The target is UPF0231 protein HI_1724 from Haemophilus influenzae.

Target sequence: MDFQFTHYQGNVSVKCSMEHIALANWFNTEVRSNSDKILTALSTAKSLIENQEKVLIGTEYTLFLNADEVMVRANNLAIESDEILEQDFHYYDEESLAFCGTQDFIHFLQSYVDFIA

Starting minibinder sequence: SPSLRELYEQAPAAVARVYRRRRARGSDDLLREPERFLEEVLEEFLREYPSSRARMAFEAFAEALLARIRRQ

Backbone model:
């Protein structure tokens, strides 16, 4: 997973590769200048064991975590309700959904902590 | 066993399958009683994928769909 933190106007922002744009959006909108959200997410991800699941609800993005994977989902899905009713309906928008390994997510958050140290 | 991504991708298909089956019998339960409908689809989903990971994946989709329906 590729990412780059930068200082911008007194805050930290992140850019991620295309498949992880929703993770960047979570960081840039939910976490922004709020170390408690980073520490909560990091502590949660590190504590997960096999067959355990956690959900971290935000205003615009929600994280779904287990020991192996993290899913970032926008709370406001970009679908029409009648489109969900087709059998071969595809819902995917790179800005609204991303997946990464839990160890990659931990590395991402630790890299932020190091960046601001 | 299926990944969280694979399970999440199956949730829309499960909802659509149950919806079409009931609509064929004259019911439109998703739009009338969306919470009850989604709970019933979840029960069917968990019979196929009996795990807490599958529950989280389905509930993640169902929650977002429910919020979408309520804004209309």
């Amino acid at each position: 997973m590729d990412f780059q933190f930068t200082h911008y106007q007194g805050n930290v922002s992140v850019k991620c590769s295309m498949e992880h744009i929703a993770l960047a959006n979570w960081f840039n909108t939910e976490v922004r200048s709020n170390s408690d959200k980073i520490l909560t997410a990091l502590s949660t991800a590190k504590s997960l064991i096999e067959n355990q699941e956690k959900v971290l609800i935000g205003t615009e993005y929600t994280l779904f975590l287990n020991a192996d994977e993290v899913m970032v989902r926008a709370n406001n899905l970009a679908i029409e309700s009648d489109e969900i009713l087709e059998q071969d309906f595809h819902y995917y928008d790179e800005e609204s959904l991303a997946f990464c390994g839990t160890q990659d997510f931990i590395h991402f958050l630790q890299s932020y902590v190091d960046f601001i140290a | 066993s299926p990944s969280l991504r694979e399970l999440y991708e199956q949730a829309p298909a499960a909802v659509a399958r149950v919806y079409r089956r009931r609509r064929a019998r004259g019911s439109d339960d998703l739009l009338r009683e969306p919470e009850r409908f989604l709970e019933e689809v979840l029960e069917e989903f968990l019979r196929e994928y009996p795990s807490s990971r599958a529950r989280m994946a389905f509930e993640a989709f169902a929650e977002a769909l429910l919020a979408r329906i309520r804004r209309q």

All structures and outcomes here are computed rather than measured, with each effect judged by comparing predicted interfaces.

## Mutant 1: R20I/L65Y

The binder is changed by R20I/L65Y. In the starting design, the first baseline, R20 in helix 1 rests against target Q87, and L65 in helix 3 against target I84. What follows for predicted binding is no net effect, and the baseline stands.

I20 keeps the Q87 contact, while Y65 touches target S81 and I84 and hydrogen bonds to the S81 backbone. Binder V15 and Q72 also gain contacts. The additions may be worth little, or the two replacements may offset each other.

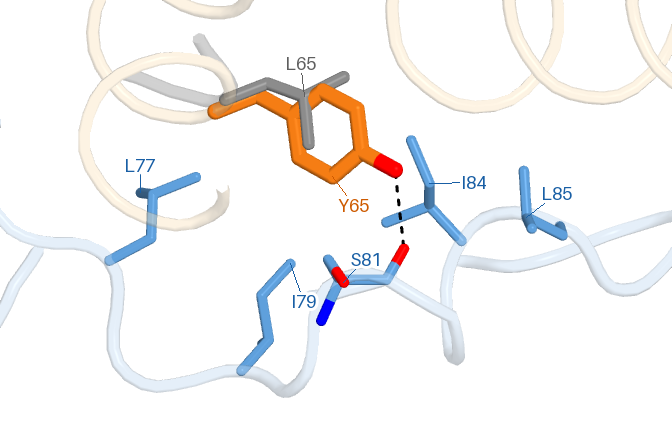
L65Y among target L77, I79, S81, I84 and L85, with the old side chain gray, the new one orange and target residues blue. These views use one predicted model apiece and draw its polar contacts as dashes; the text counts only contacts that most of the models share.

## Mutant 2: R5F

Binder R5, early in helix 1, lies against target F99. If the binder is given R5F, it is predicted to bind far worse. The mutant cannot be placed reliably on the target, so its contacts are unknown. Possibly a flexible, charged side chain fits beside F99 where a rigid ring does not.

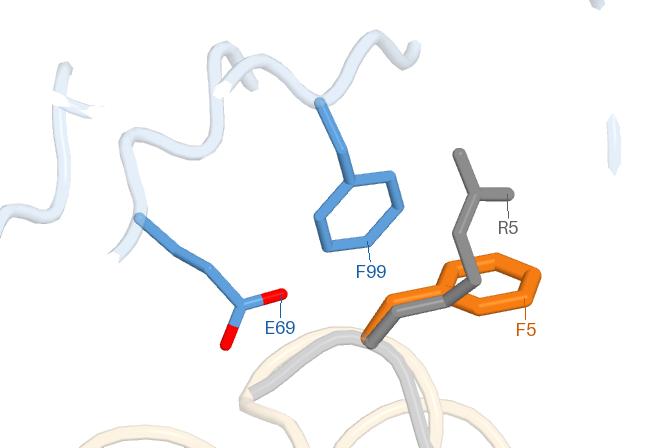
R5F laid onto the baseline pose, beside target E69 and F99.

## Mutant 3: E63H

Binder E63 in helix 3 forms a salt bridge with target R73. Think of E63H as a large downgrade to predicted binding. No dependable binding mode emerges. Histidine is mostly neutral, so the likely cause is the loss of negative charge opposite the arginine, perhaps compounded by the ring's shape.

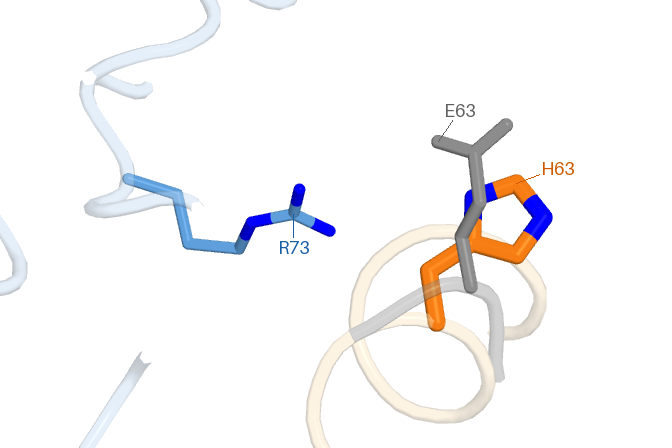
E63H beside target R73.

## Mutant 4: A60L

Binder A60 in helix 3 sits against target F64, and its backbone hydrogen bonds to target R73. Introduce A60L and what you get is a steep decline in predicted binding. The binder's placement becomes uncertain, which suggests that the helix approaches the target too closely here to accommodate leucine.

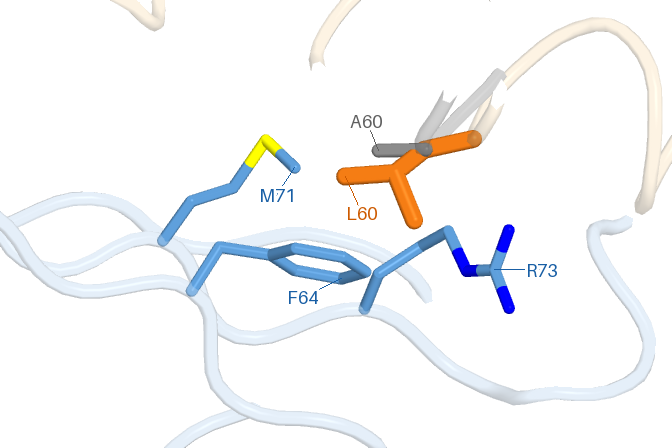
A60L with target F64, M71 and R73.

## Mutant 5: A60V

The binder is changed by A60V, at the same alanine facing target F64 and R73. What follows for modelled binding is severe impairment, again without a trustworthy pose. Valine is smaller than leucine, but it branches near the backbone and is less comfortable in a helix. Together, the two mutants suggest there is little room beyond a methyl group.

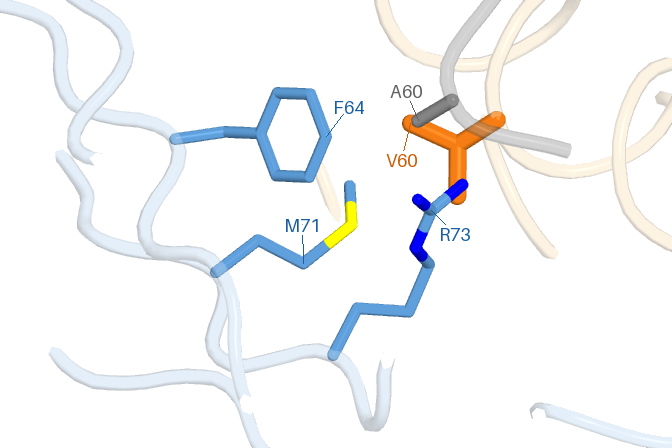
A60V with target F64, M71 and R73.

## Mutant 6: D28E

D28 lies in a binder loop and makes no lasting contact with the target. If the binder is given D28E, it is expected to bind better, and this mutant becomes the baseline.

E28 has no consistent target contact either. Nearby, however, binder R23 gains a salt bridge with target E86, and binder L31 settles against target L85. The benefit is probably indirect, with the longer side chain adjusting the loop and the end of helix 1.

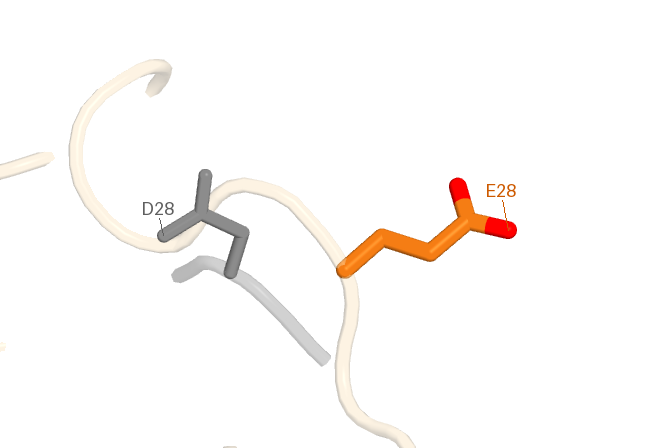
D28E, with no target residue near enough to be drawn.

## Mutant 7: F61L

Binder F61 in helix 3 contacts target I84 in the new baseline. Think of F61L as a major downgrade to computed binding. L61 meets target Y91 instead, and binder A64 loses its contact with target R73. Although leucine is also hydrophobic, the larger, flat ring may be needed to keep helix 3 seated.

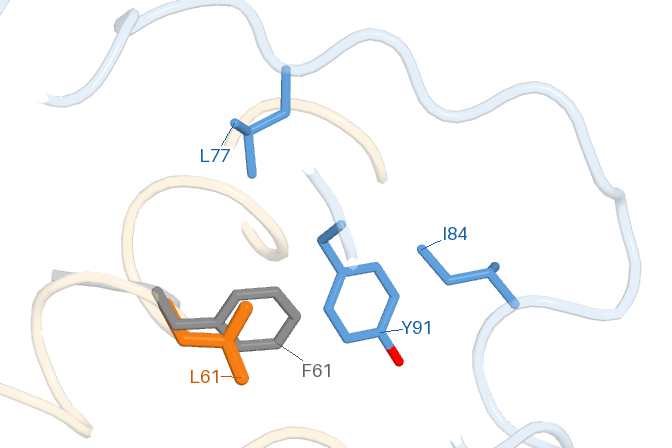
F61L with target L77, I84 and Y91.

## Mutant 8: E63L

In this baseline, binder E63 only grazes target R73. Introduce E63L and what you get is a decline in predicted binding.

L63 grazes R73 too. Binder P12 and R53 gain contacts with target F89 and E53 respectively, but the salt bridge from binder R23 to target E86 disappears. As with histidine, removing the negative charge may be the cost, since electrostatic attraction does not require close contact.

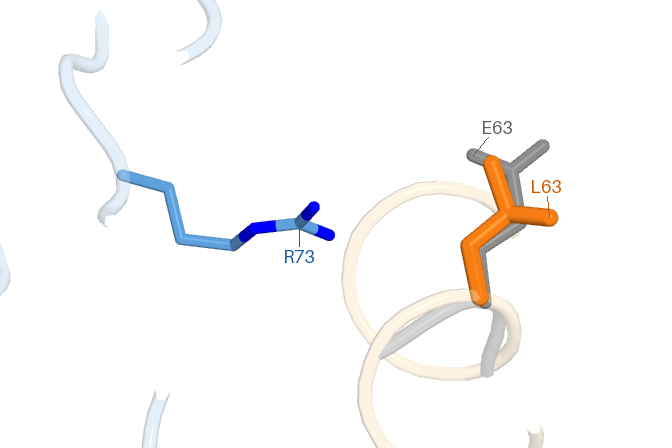
E63L beside target R73.

## Mutant 9: P12A

The binder is changed by P12A, at a helix 1 proline that brushes target I84 and F89. What follows for predicted binding is no appreciable change, so proline stays. A12 retains only a faint contact with F89. Alanine generally suits a helix better, but this peripheral site seems to gain little from it.

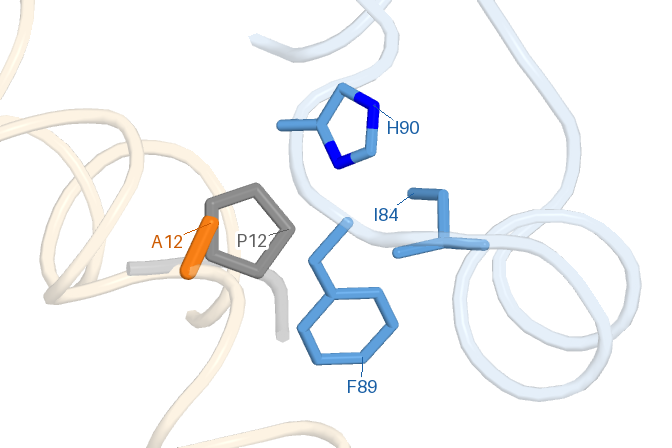
P12A near target I84, F89 and H90.

## Mutant 10: A16G/L65Y

Binder A16 in helix 1 lightly touches target I84, L85 and Q87, while binder L65 now rests on target L77 and S81. If the binder is given A16G/L65Y, it is predicted to bind about the same, and neither replacement is kept.

G16 skims I84 and L85, and Y65 lies against S81 and I84. Binder V15 also reaches I84, and binder R20 hydrogen bonds to the L85 backbone. Both mutants containing L65Y thus add contacts with no net gain, though neither tests it alone.

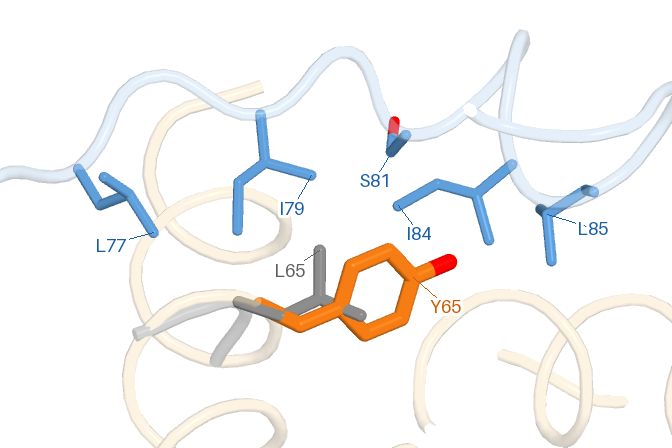
L65Y among target L77, I79, S81, I84 and L85.

## Mutant 11: E63D

Binder E63 is still in marginal contact with target R73. Think of E63D, which shortens the side chain and keeps its charge, as an upgrade to predicted binding. It joins D28E in the baseline.

D63 also only skims R73, while binder R20 gains a contact with target Q87. The histidine, leucine and aspartate results together point to a preference for an acid here. The local contacts do not explain why the shorter acid does better.

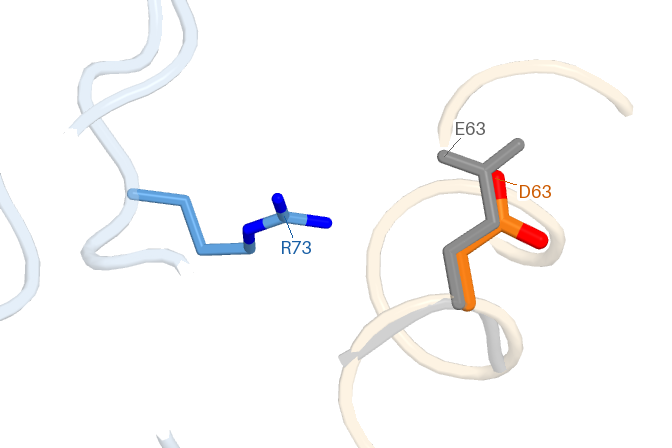
E63D beside target R73.

## Mutant 12: S52A

Binder S52, early in helix 3, hydrogen bonds to target E53. Introduce S52A and what you get is a decline in modelled binding. A52 hardly reaches E53, and binder R20 loses its contact with target Q87. Alanine lacks the hydroxyl that serine can offer a carboxylate, so the missing hydrogen bond is the likely cause.

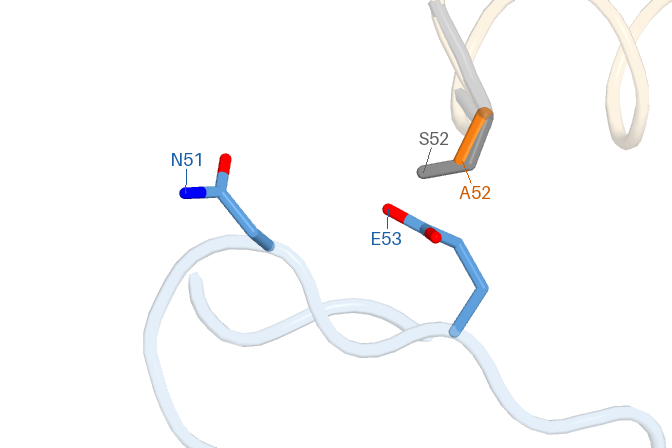
S52A with target N51 and E53.

## Mutant 13: R68K

The binder is changed by R68K, at a helix 3 arginine that hydrogen bonds to the backbone of target I79 and lies against target E80 in a salt bridge. What follows for computed binding is no net effect, and arginine stays.

K68 hydrogen bonds to the backbones of target L77 and I79 and touches both, along with E80. These contacts may compensate for the lost salt bridge.

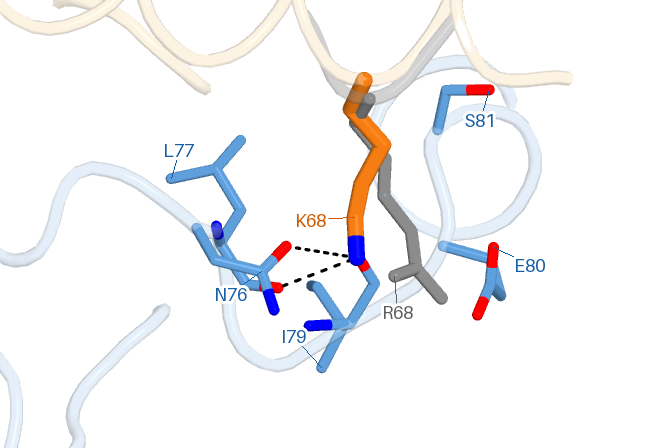
R68K among target N76, L77, I79, E80 and S81.

## Mutant 14: Y8F

Binder Y8 in helix 1 nestles against target M71, L97 and F99. If the binder is given Y8F, it is expected to bind much worse.

The binder shifts on the target, leaving F8 without a stable contact. Binder R20, F61 and A64 also lose their respective contacts with target Q87, I84 and R73. Only a hydroxyl has been removed, so that group seems to help set the pose, although no hydrogen bond partner is evident.

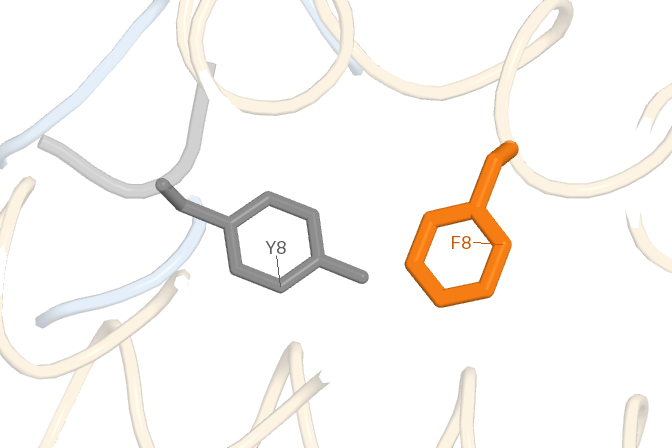
Y8F, with the baseline binder laid onto the mutant's pose and no target residue near enough to be drawn.

## Mutant 15: Y19F

Binder Y19 in helix 1 leans on target L85. Think of Y19F as a downgrade to predicted binding.

F19 still meets L85, but other contacts rearrange. Binder P12 and F61 pick up target F89, while F61 leaves target I84, binder L65 leaves target S81, and binder Q72 loses a hydrogen bond to target E80. The hydroxyl may help position the binder along this stretch of the target.

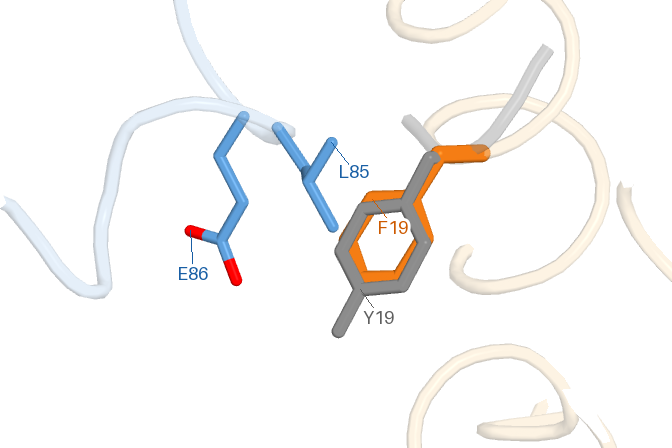
Y19F beside target L85 and E86.

## Mutant 16: P12V/R53S

Binder P12 is in slight contact with target I84, and binder R53 in helix 3 forms a salt bridge with target D68. Introduce P12V/R53S and what you get is an improvement in predicted binding. Both replacements enter the baseline.

V12 has no persistent target contact. S53 hydrogen bonds to target E53 and N66, and its backbone also bonds to E53. Binder F61 loses target I84, and binder Q72 loses its bond to target S81. The compact polar network around serine plausibly outweighs these losses and the salt bridge, but neither replacement is tested alone, so the credit belongs to the pair.

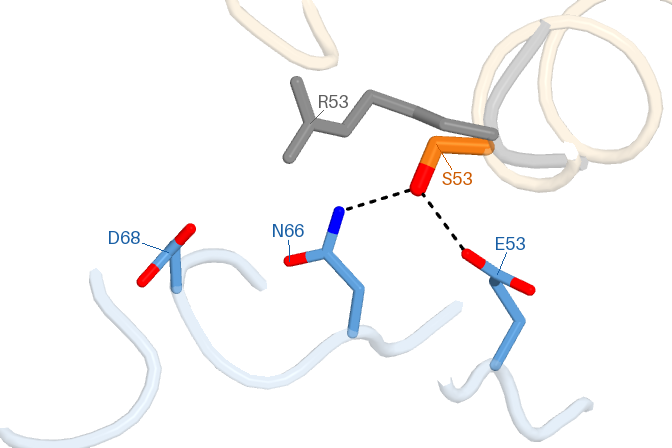
R53S with target E53, N66 and D68.

## Mutant 17: A16W

The binder is changed by A16W, at a helix 1 alanine that now has no regular target contact. What follows for modelled binding is no real shift, and alanine stays. W16 lies against target I84 and F89 and hydrogen bonds to the F89 backbone. The site evidently has room for a large ring, but the contacts do not explain why filling it brings no gain.

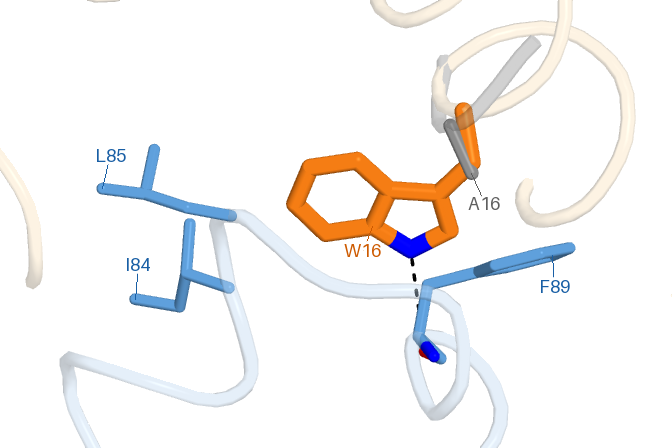
A16W with target I84, L85 and F89.

## Mutant 18: R23W

Binder R23, late in helix 1, now only just reaches target E86. If the binder is given R23W, it is predicted to bind much as before, so the baseline is unchanged. W23 rests on target Q87, and binder S53 adds packing against target E53. This looks like an exchange of one minor edge contact for another.

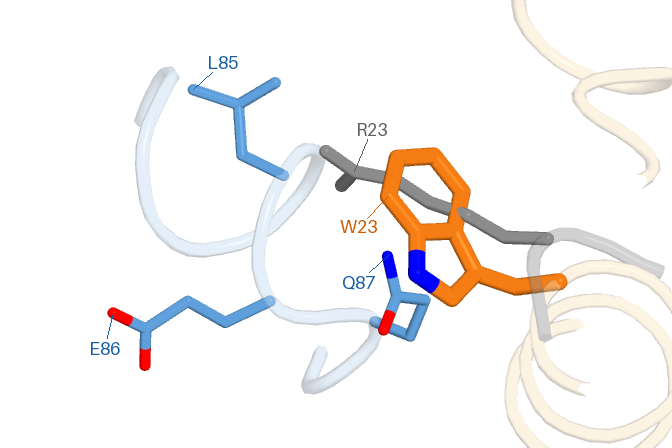
R23W near target L85, E86 and Q87.

## Mutant 19: Y8E/M56F

Binder Y8 sits against target M71, L97 and F99, and binder M56 in helix 3 fits among target E53, V55, F64 and L65. Think of Y8E/M56F as a severe downgrade to predicted binding.

The mutant finds no convincing position on the target. Glutamate would bring charge to a hydrophobic patch, and phenylalanine may be too rigid for the space methionine fills. Given the Y8F result, losing tyrosine could be enough, and the effect of M56F alone is unknown.

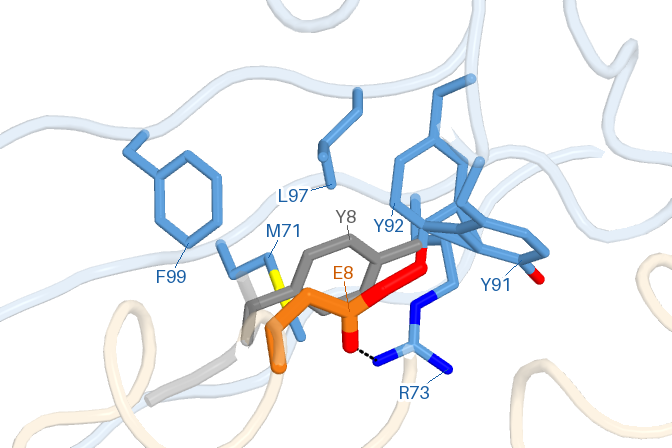
Y8E among target M71, R73, Y91, Y92, L97 and F99.

## What the target wants from a binder

The best design is mutant 16, which carries P12V/D28E/R53S/E63D. It is predicted to bind far better than the starting design, and its interface is modelled with confidence.

Final sequence: SPSLRELYEQAVAAVARVYRRRRARGSEDLLREPERFLEEVLEEFLREYPSSSARMAFEAFADALLARIRRQ

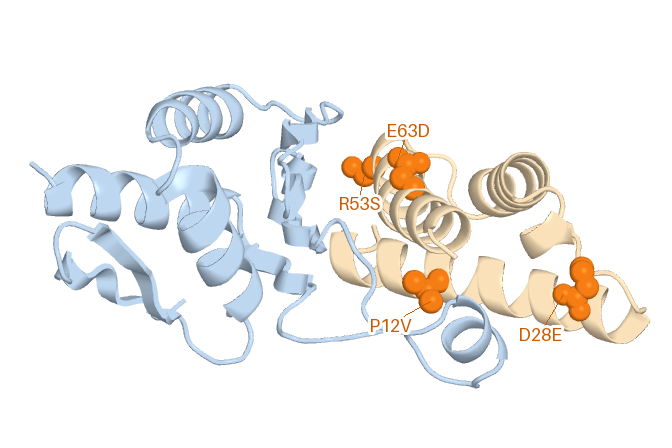
The whole final complex, with the target pale blue, the binder pale orange and side chains that differ from the start as orange spheres.

The predictions favor a binder that engages the target through helices 1 and 3. On helix 1, they favor tyrosine at position 8 against target M71, L97 and F99, arginine at 5 beside target F99, and tyrosine at 19 on target L85. Phenylalanine is a poor substitute at all three.

On helix 3, they favor serine at 52 to hydrogen bond with target E53, and serine at 53, tested only alongside V12, to reach target E53 and N66. They also favor a small alanine at 60 against target F64, phenylalanine over leucine at 61, where it finally rests on target L77, and an acid at 63 near target R73, preferably aspartate. Binder L4, M56 and A64 supply further packing, and binder R20 and R71 hydrogen bond to target Q87 and N76 respectively, though none is tested alone. In the loop, glutamate at 28 appears to help indirectly.

Added bulk at binder positions 16, 23 and 65 brings new contacts without a predicted gain in the mutants tried. Above all, the predictions argue against enlarging binder A60, trimming F61, neutralizing position 63, or removing the hydroxyls of Y8, Y19 and S52.